# Reading a nanobody interface with a PRC-barrel protein, swap by swap

The starting design is a 125-residue nanobody that lays its CDR2 and CDR3 loops across the strands and neighboring loops of an archaeal PRC-barrel domain protein.

Target: MNAEITSLLEQDVYTQKGIYVGRVDDAVLDPDNGVVSGLALGDVNRDLFDSKGKGIVIPYRWVTAVGDIIIIRHLSRNAKAEPKVS

Starting nanobody: QVQLVESGGGLVQAGGSLRLSCAASGSISSLFAMGWYRQAPGKQRELVAAIVGGSYTEYADSVKGRFTISRGNAKNTVYLQMNSLSVEDTAVYYCAAISAPLLVILNDEESYQYWGQGTQVTVSS

The two are predicted to dock like this:
């Protein structure tokens, strides 16, 4: 978790099952406390997200490993669908 | 409760420039993402530009190179600098925001939690 922030840039991101998600364009910091809160991804896998060629941002808490690639936990159905207010 | 207020819209001649501003009230915490959507008469609302954190940006292909999104020194203010305007840019422009880190699909209106009332931009030939 304490990987140097600059080492995250341009890294490929995969799920734990080896499914390509995208490539890190930027690390997103929480401006109130300065910690990494998310990763902005480009080159997003269109089979996973209907982003129409635009980027996505994933919460940093999904990251399970950082090395030559970044691994995130398996995406659930709820990760794509935000809860509706009922 | 966060409220977004747009300003800077108006009438401008083709080739001209406008700068839109959006300020959030009701929250002292920095918003995770802010962006601009627009809706022309008879068309669906579309992404114009979004900024996440301080520096990650995305633009619609139709505005890339002409429009610039930025965050101001105030943490919850976003600007849209609009250059080389044409009649096709005529629309109501809406500010939108996301308050907390979560999965965001930047080109998906359902990712955004807060919306402004909109400001009219009219480009005359």
């Amino acid at each position: 978790m304490n990987a140097e922030i600059t080492s995250l840039l341009e890294q490929d991101v995969y799920t734990q099952k080896g499914i390509y998600v995208g490539r890190v364009d930027d690390a997103v910091l929480d401006p109130d406390n300065g910690v990494v809160s998310g990763l902005a991804l480009g080159d997003v896998n269109r089979d996973l997200f209907d982003s129409k060629g635009k980027g996505i941002v994933i919460p940093y808490r999904w990251v399970t490993a950082v090395g030559d690639i970044i691994i995130i936990r398996h995406l659930s159905r709820n990760a794509k669908a935000e809860p509706k207010v009922s | 409760q966060v409220q977004l207020v747009e300003s800077g819209g108006g009438l401008v001649q083709a080739g001209g420039s406008l700068r839109l501003s959006c300020a959030a009230s009701g929250s002292i915490s920095s918003l995770f993402a802010m962006g601009w959507y627009r809706q022309a008469p008879g068309k669906q609302r579309e992404l114009v530009a979004a900024i996440v954190g301080g520096s990650y940006t995305e633009y619609a292909d139709s505005v890339k190179g002409r429009f610039t999104i930025s965050r101001g020194n105030a943490k919850n203010t976003v600007y849209l600098q609009m250059n080389s305007l044409s009649v096709e840019d005529t629309a109501v422009y809406y500010c939108a925001a996301i308050s907390a880190p979560l999965l965001v699909i930047l080109n998906d209106e359902e990712s955004y939690q807060y919306w402004g009332q909109g400001t009219q931009v009219t480009v005359s030939s």

Numbering is sequential along each chain and follows no antibody scheme. Binder Phe32 in CDR1 and Val52 in CDR2 cover target Val28 and Val57. In CDR3, Val104 pairs its backbone with target Val57, while its neighbors Leu103 and Ile105 meet target Phe49. Framework Asp61 forms a salt bridge with target Lys54.

All structures and binding effects here are computed predictions, not experimental measurements. Each step is compared with the running best, initially the starting design.

## 1. p.Leu103Tyr

Binder Leu103 rests against target Phe49, Trp62 and Ala79. The swap to tyrosine is predicted to weaken binding. The variant has no reliable placement, but a larger, hydroxyl-bearing ring may fit this hydrophobic patch poorly. Leucine stays.

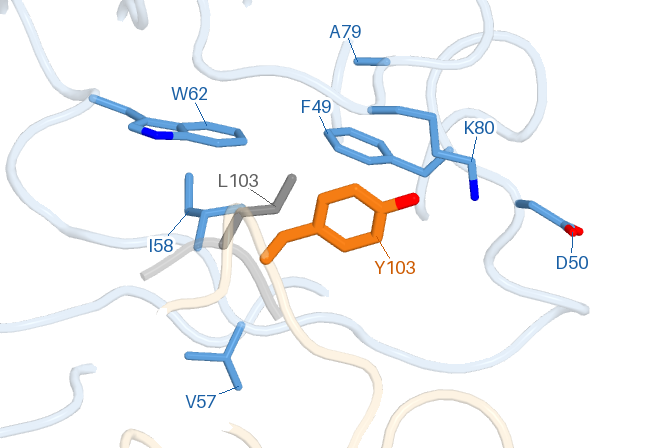
The p.Leu103Tyr swap, with the old side chain in gray, the new one in orange and target residues including Phe49, Trp62 and Ala79 in blue. These views use one predicted model apiece and draw its polar contacts as dashes; the text goes by what most predictions agree on, which may be fewer bonds.

## 2. p.Val104Trp

Binder Val104 shares a backbone hydrogen bond with target Val57. With tryptophan here, the design ranks far lower and is dropped. Its pose is uncertain. Beta-branched valine suits an extended backbone, so the bulky indole may disturb that pairing.

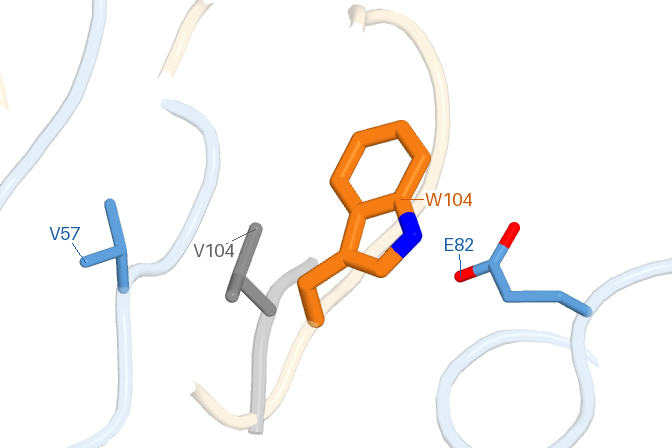
The p.Val104Trp variant laid onto the earlier pose, near target Val57 and Glu82.

## 3. p.Glu58Gln/p.Leu103Tyr

Glu58 in CDR2 hydrogen-bonds to the backbone of target Gly55, and binder Leu103 meets target Phe49, Trp62 and Ala79. The pair underperforms in silico and is set aside. No dependable pose emerges. Since the tyrosine is disfavored by itself, the effect of removing the glutamate's charge is unclear.

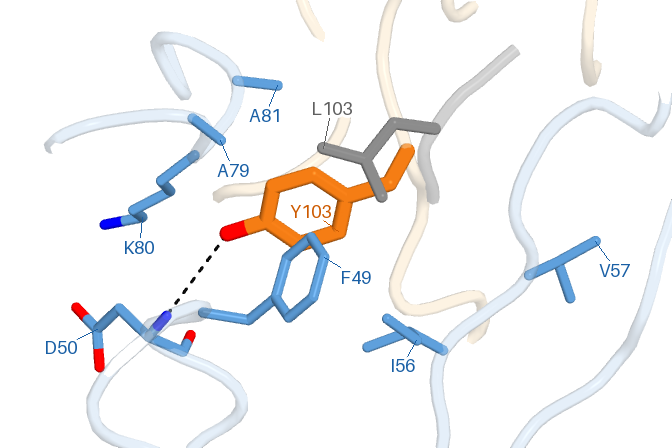
The p.Leu103Tyr swap among target residues including Phe49, Ile56 and Ala79.

## 4. p.Val52Ile/p.Glu58Lys

Binder Val52 touches target Val28 and Val57, while binder Glu58 bonds to target Gly55. The calculation strongly disfavors these swaps, so the starting design stands. The binding geometry is unresolved. Isoleucine could crowd the valines, or lysine could repel target Lys54, but the effects cannot be separated.

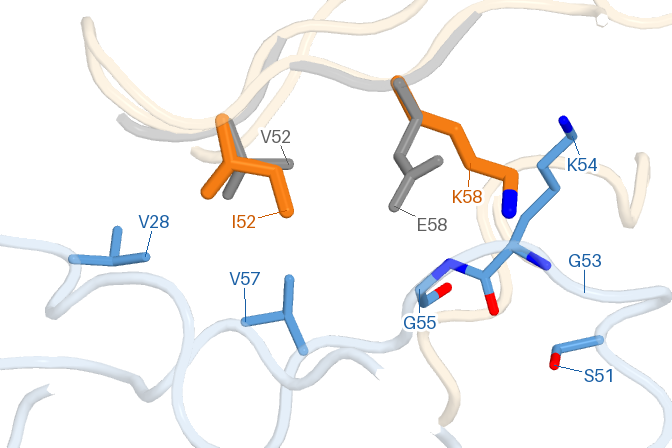
The p.Val52Ile/p.Glu58Lys variant laid onto the earlier pose, with target Val28, Lys54, Gly55 and Val57.

## 5. p.Leu102Lys

Leu102 in CDR3 only grazes target Val57 and Pro59. Lysine is predicted to strengthen binding greatly, and this variant becomes the running best.

The lysine lightly brushes target Val57, Ile58, Pro59 and Arg61, which does not explain the gain. Elsewhere, binder Phe32, Tyr56 and Leu103 gain contact with target Ser37, Val28 and Ile56, respectively. A polar residue may suit this loosely packed position and let the loops settle closer.

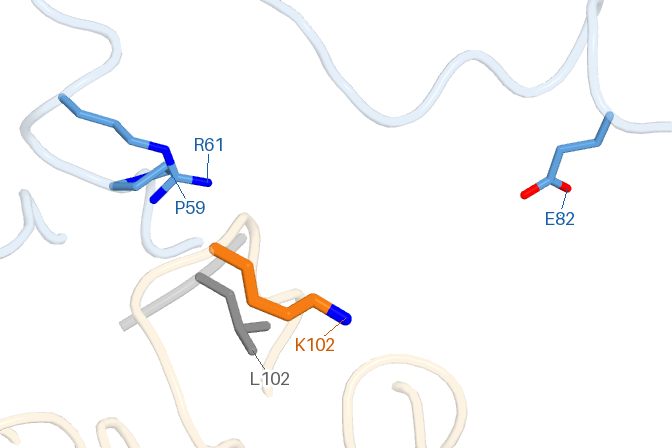
The p.Leu102Lys swap beside target Pro59, Arg61 and Glu82.

## 6. p.Ile105Ala

In the running best, binder Ile105 leans on target Ser51. The alanine variant is predicted to bind much more weakly and is discarded. Alanine only skims target Gly55, and binder Phe32 loses target Ser37. The larger side chain probably helps seat CDR3.

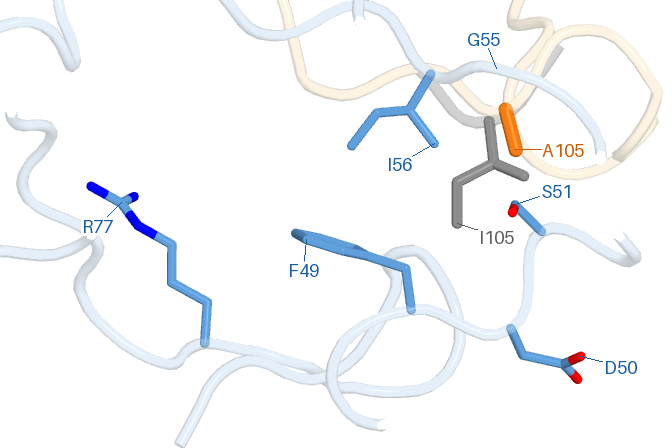
The p.Ile105Ala swap with target Phe49, Ser51, Gly55 and Ile56.

## 7. p.Phe32Tyr/p.Gly54Arg

Binder Phe32 contacts target Val28, Ser37 and Val57, and Gly54 in CDR2 pairs its backbone with target Leu29. The double swap ranks higher, and both changes are carried forward.

Binder Arg54 keeps the backbone bond and adds packing against target Leu29, while binder Tyr32 retains only target Val28. Target Asp32 loses a hydrogen bond from the binder's Ser30 backbone and a salt bridge with binder Lys75. The added packing may outweigh these losses, though this step isolates neither swap.

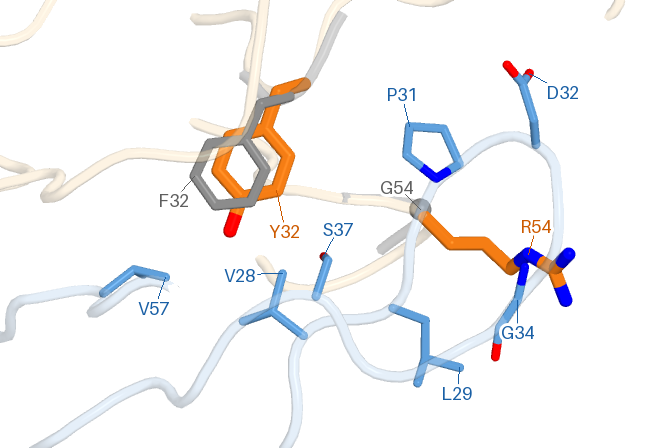
The p.Phe32Tyr/p.Gly54Arg swaps with target Val28, Leu29, Ser37 and Val57.

## 8. p.Val104Tyr/p.Ile105Arg

Binder Val104 holds the backbone of target Val57, and binder Ile105 lies against target Ser51 and Ile56. This combination underperforms badly in silico and is not kept. The model cannot place it with confidence. Losing adjacent beta-branched residues may unsettle this stretch of CDR3.

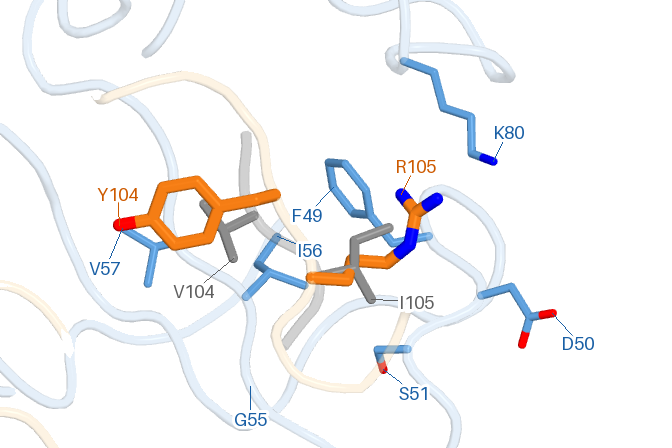
The p.Val104Tyr/p.Ile105Arg swaps near target Phe49, Ser51, Ile56 and Val57.

## 9. p.Tyr32Met

Binder Tyr32 sits against target Val28. Methionine is strongly disfavored by the calculation, so tyrosine remains. The new side chain makes no lasting target contact, and binder Tyr56 loses target Val28 and Val57. A rigid ring may support the surrounding interface better than a flexible chain.

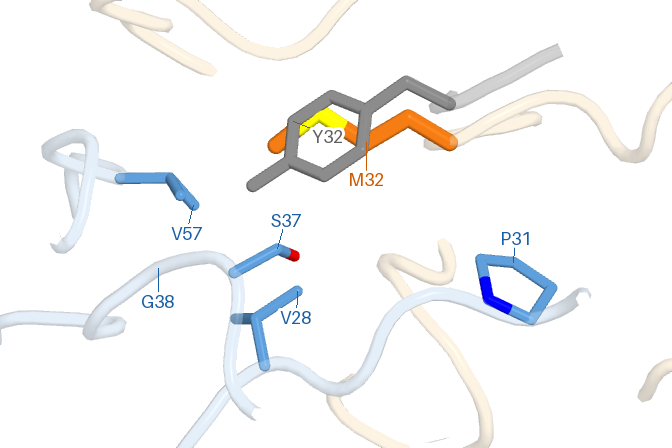
The p.Tyr32Met swap with target Val28, Ser37 and Val57.

## 10. p.Arg54Met

Binder Arg54 engages target Leu29 through a backbone bond and packing. Methionine ranks about the same, leaving arginine in the running best.

Methionine preserves both interactions and reaches target Pro31. The backbone of binder Ser30 bonds to target Asp32, and binder Leu106 meets target Gly55 and Ile56, without net benefit. The positive charge therefore seems dispensable.

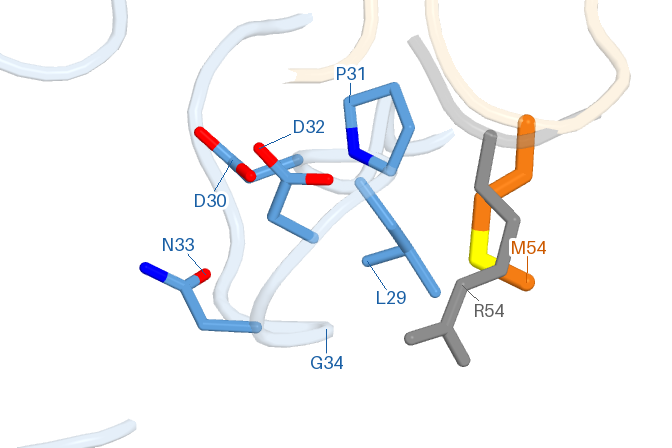
The p.Arg54Met swap beside target Leu29, Pro31 and Asp32.

## 11. p.Tyr32Ser/p.Tyr56Leu

Binder Tyr32 touches target Val28, while Tyr56 in CDR2 spans target Asp26, Val28, Ala40 and Val57. Together the swaps are predicted to weaken binding sharply, and both tyrosines stay. There is no trustworthy pose, but removing both rings plausibly leaves the target's valines poorly covered.

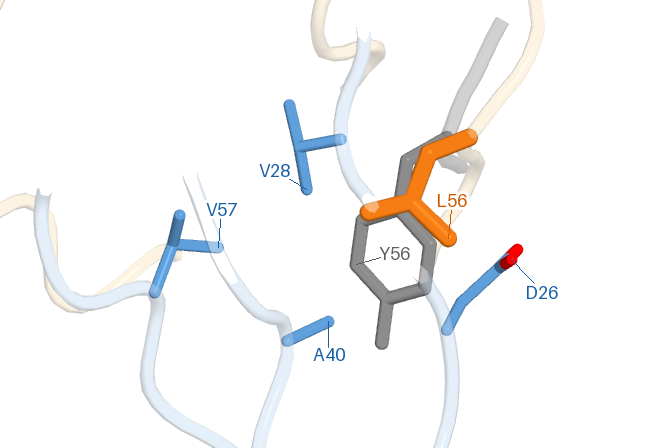
The p.Tyr56Leu swap laid onto the earlier pose, with target Asp26, Val28, Ala40 and Val57.

## 12. p.Leu106Phe

Leu106 in CDR3 makes only glancing contact with target Gly55 and Val57. Phenylalanine outperforms it in silico and joins the running best.

The ring lies across target Gly55, Ile56 and Val57. Binder Val104 also gains packing against target Val57, and binder Asn107 hydrogen-bonds to the backbone of target Ser51. Glycine leaves the target's backbone accessible, which likely suits a broad, flat side chain.

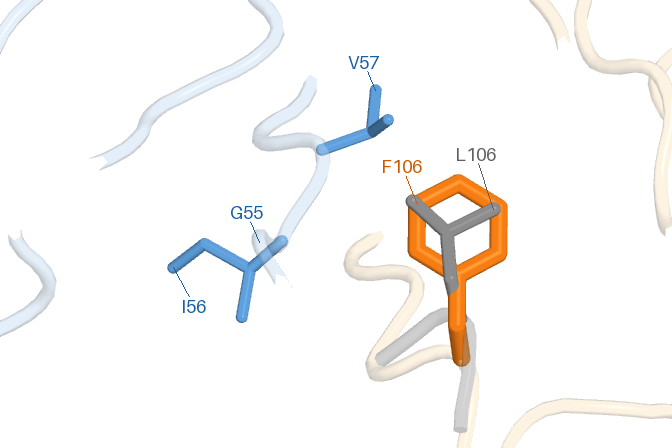
The p.Leu106Phe swap with target Gly55, Ile56 and Val57.

## 13. p.Glu58Asp/p.Pro101Gly

Binder Glu58 now lies against target Lys54 and forms a salt bridge with it. The backbone of Pro101 in CDR3 bonds to target Arg61. The variant ranks far lower and is dropped.

The shorter aspartate scarcely reaches the lysine, while glycine keeps the backbone bond. Binder Tyr32 and Leu103 gain contacts, but binder Ser30, Arg54 and Phe106 lose packing against target Pro31, Leu29 and Ile56, respectively. The lost salt bridge, a floppier CDR3 or both could be responsible.

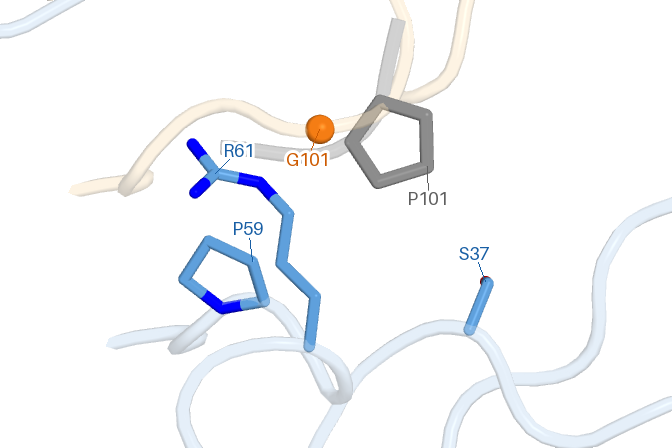
The p.Pro101Gly swap near target Ser37, Pro59 and Arg61.

## 14. p.Tyr32Asn/p.Asn107Lys

Binder Tyr32 covers target Val28, and Asn107 in CDR3 bonds to the backbone of target Ser51. Much weaker binding is predicted, so neither swap is kept. The placement is uncertain. Asparagine offers the valine little hydrophobic surface, and lysine may be too long to reproduce the hydrogen bond.

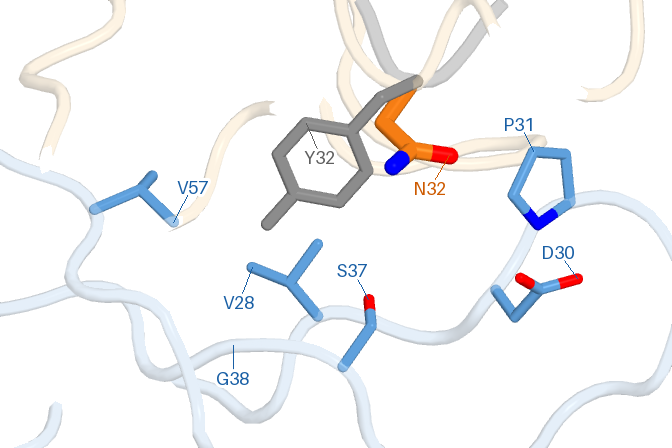
The p.Tyr32Asn swap laid onto the earlier pose, with target Val28, Ser37 and Val57.

## 15. p.Tyr32His/p.Lys102Phe

Binder Tyr32 meets target Val28, while binder Lys102 brushes target Val57, Pro59 and Arg61. The calculation disfavors this pair by a wide margin, and the running best is unchanged.

Histidine only grazes target Val28 and Ser37. Phenylalanine contacts target Glu82, and binder Leu103 gains target Ile58 and Lys80. The smaller polar ring and the hydrophobic group beside an acid are both plausible liabilities.

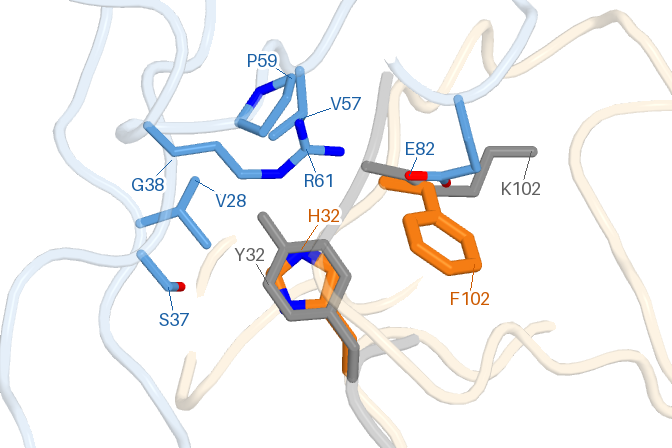
The p.Tyr32His/p.Lys102Phe swaps with target Val28, Ser37, Arg61 and Glu82.

## 16. p.Tyr32Phe

This swap removes the hydroxyl from binder Tyr32, which rests on target Val28. Predicted binding is essentially unchanged, and tyrosine stays.

Phenylalanine adds target Ser37 and Val57, but binder Ile105 loses target Ile56 and binder Asn107 loses its bond to target Ser51. The ring appears to matter more than the hydroxyl. This suggests that binder position 54 supplies the gain in step 7, although the background differs.

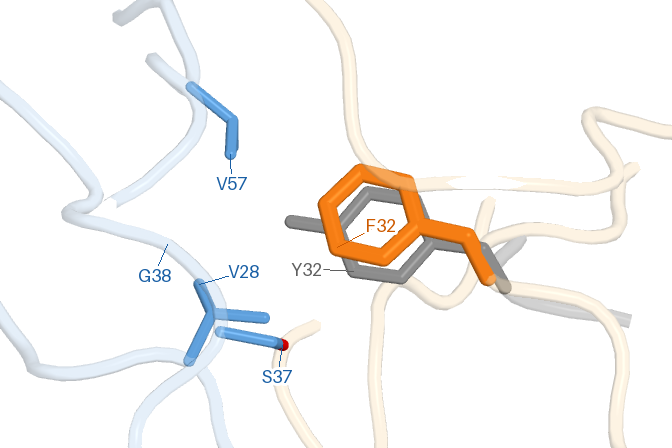
The p.Tyr32Phe swap with target Val28, Ser37, Gly38 and Val57.

## The best design and what the target favors

The best design comes from step 12 and carries p.Phe32Tyr/p.Gly54Arg/p.Leu102Lys/p.Leu106Phe. It ranks far higher than the start, with a confidently predicted interface.

Final nanobody: QVQLVESGGGLVQAGGSLRLSCAASGSISSLYAMGWYRQAPGKQRELVAAIVGRSYTEYADSVKGRFTISRGNAKNTVYLQMNSLSVEDTAVYYCAAISAPKLVIFNDEESYQYWGQGTQVTVSS

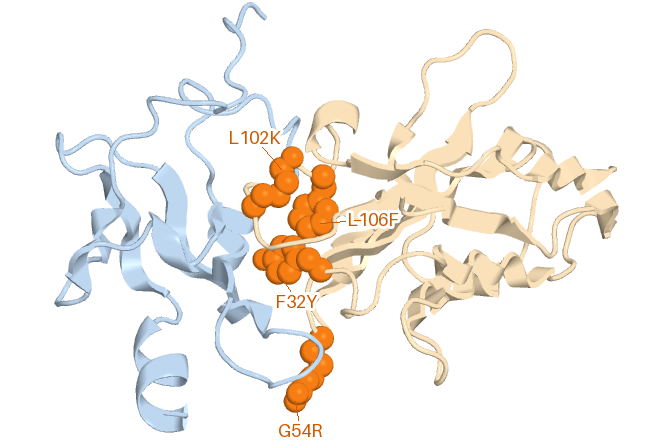
The whole final complex, with the target in pale blue, the binder in pale orange and side chains that differ from the start as orange spheres.

The predictions favor a CDR3 that pairs with the backbone of target Val57 and covers the nearby hydrophobic surface. That means binder Leu103 against target Phe49 and Trp62, compact valine at binder position 104, isoleucine at 105, and phenylalanine at 106 over target Gly55 to Val57. At binder position 102, lysine is strongly preferred to leucine despite its light contact.

Around target Val28, they favor phenylalanine or tyrosine at binder position 32, alongside binder Val52 and Tyr56. Binder position 54 accepts a long side chain, charged or neutral, against target Leu29. Binder Glu58 and Asp61 supply acidic partners for target Lys54.

Within the binder, the predictions argue against methionine at 32, tyrosine at 103, tryptophan at 104 and alanine at 105. Small polar residues at 32 and the swaps at 52, 56, 58, 101 and 107 are disfavored only as parts of pairs, so their individual costs remain uncertain.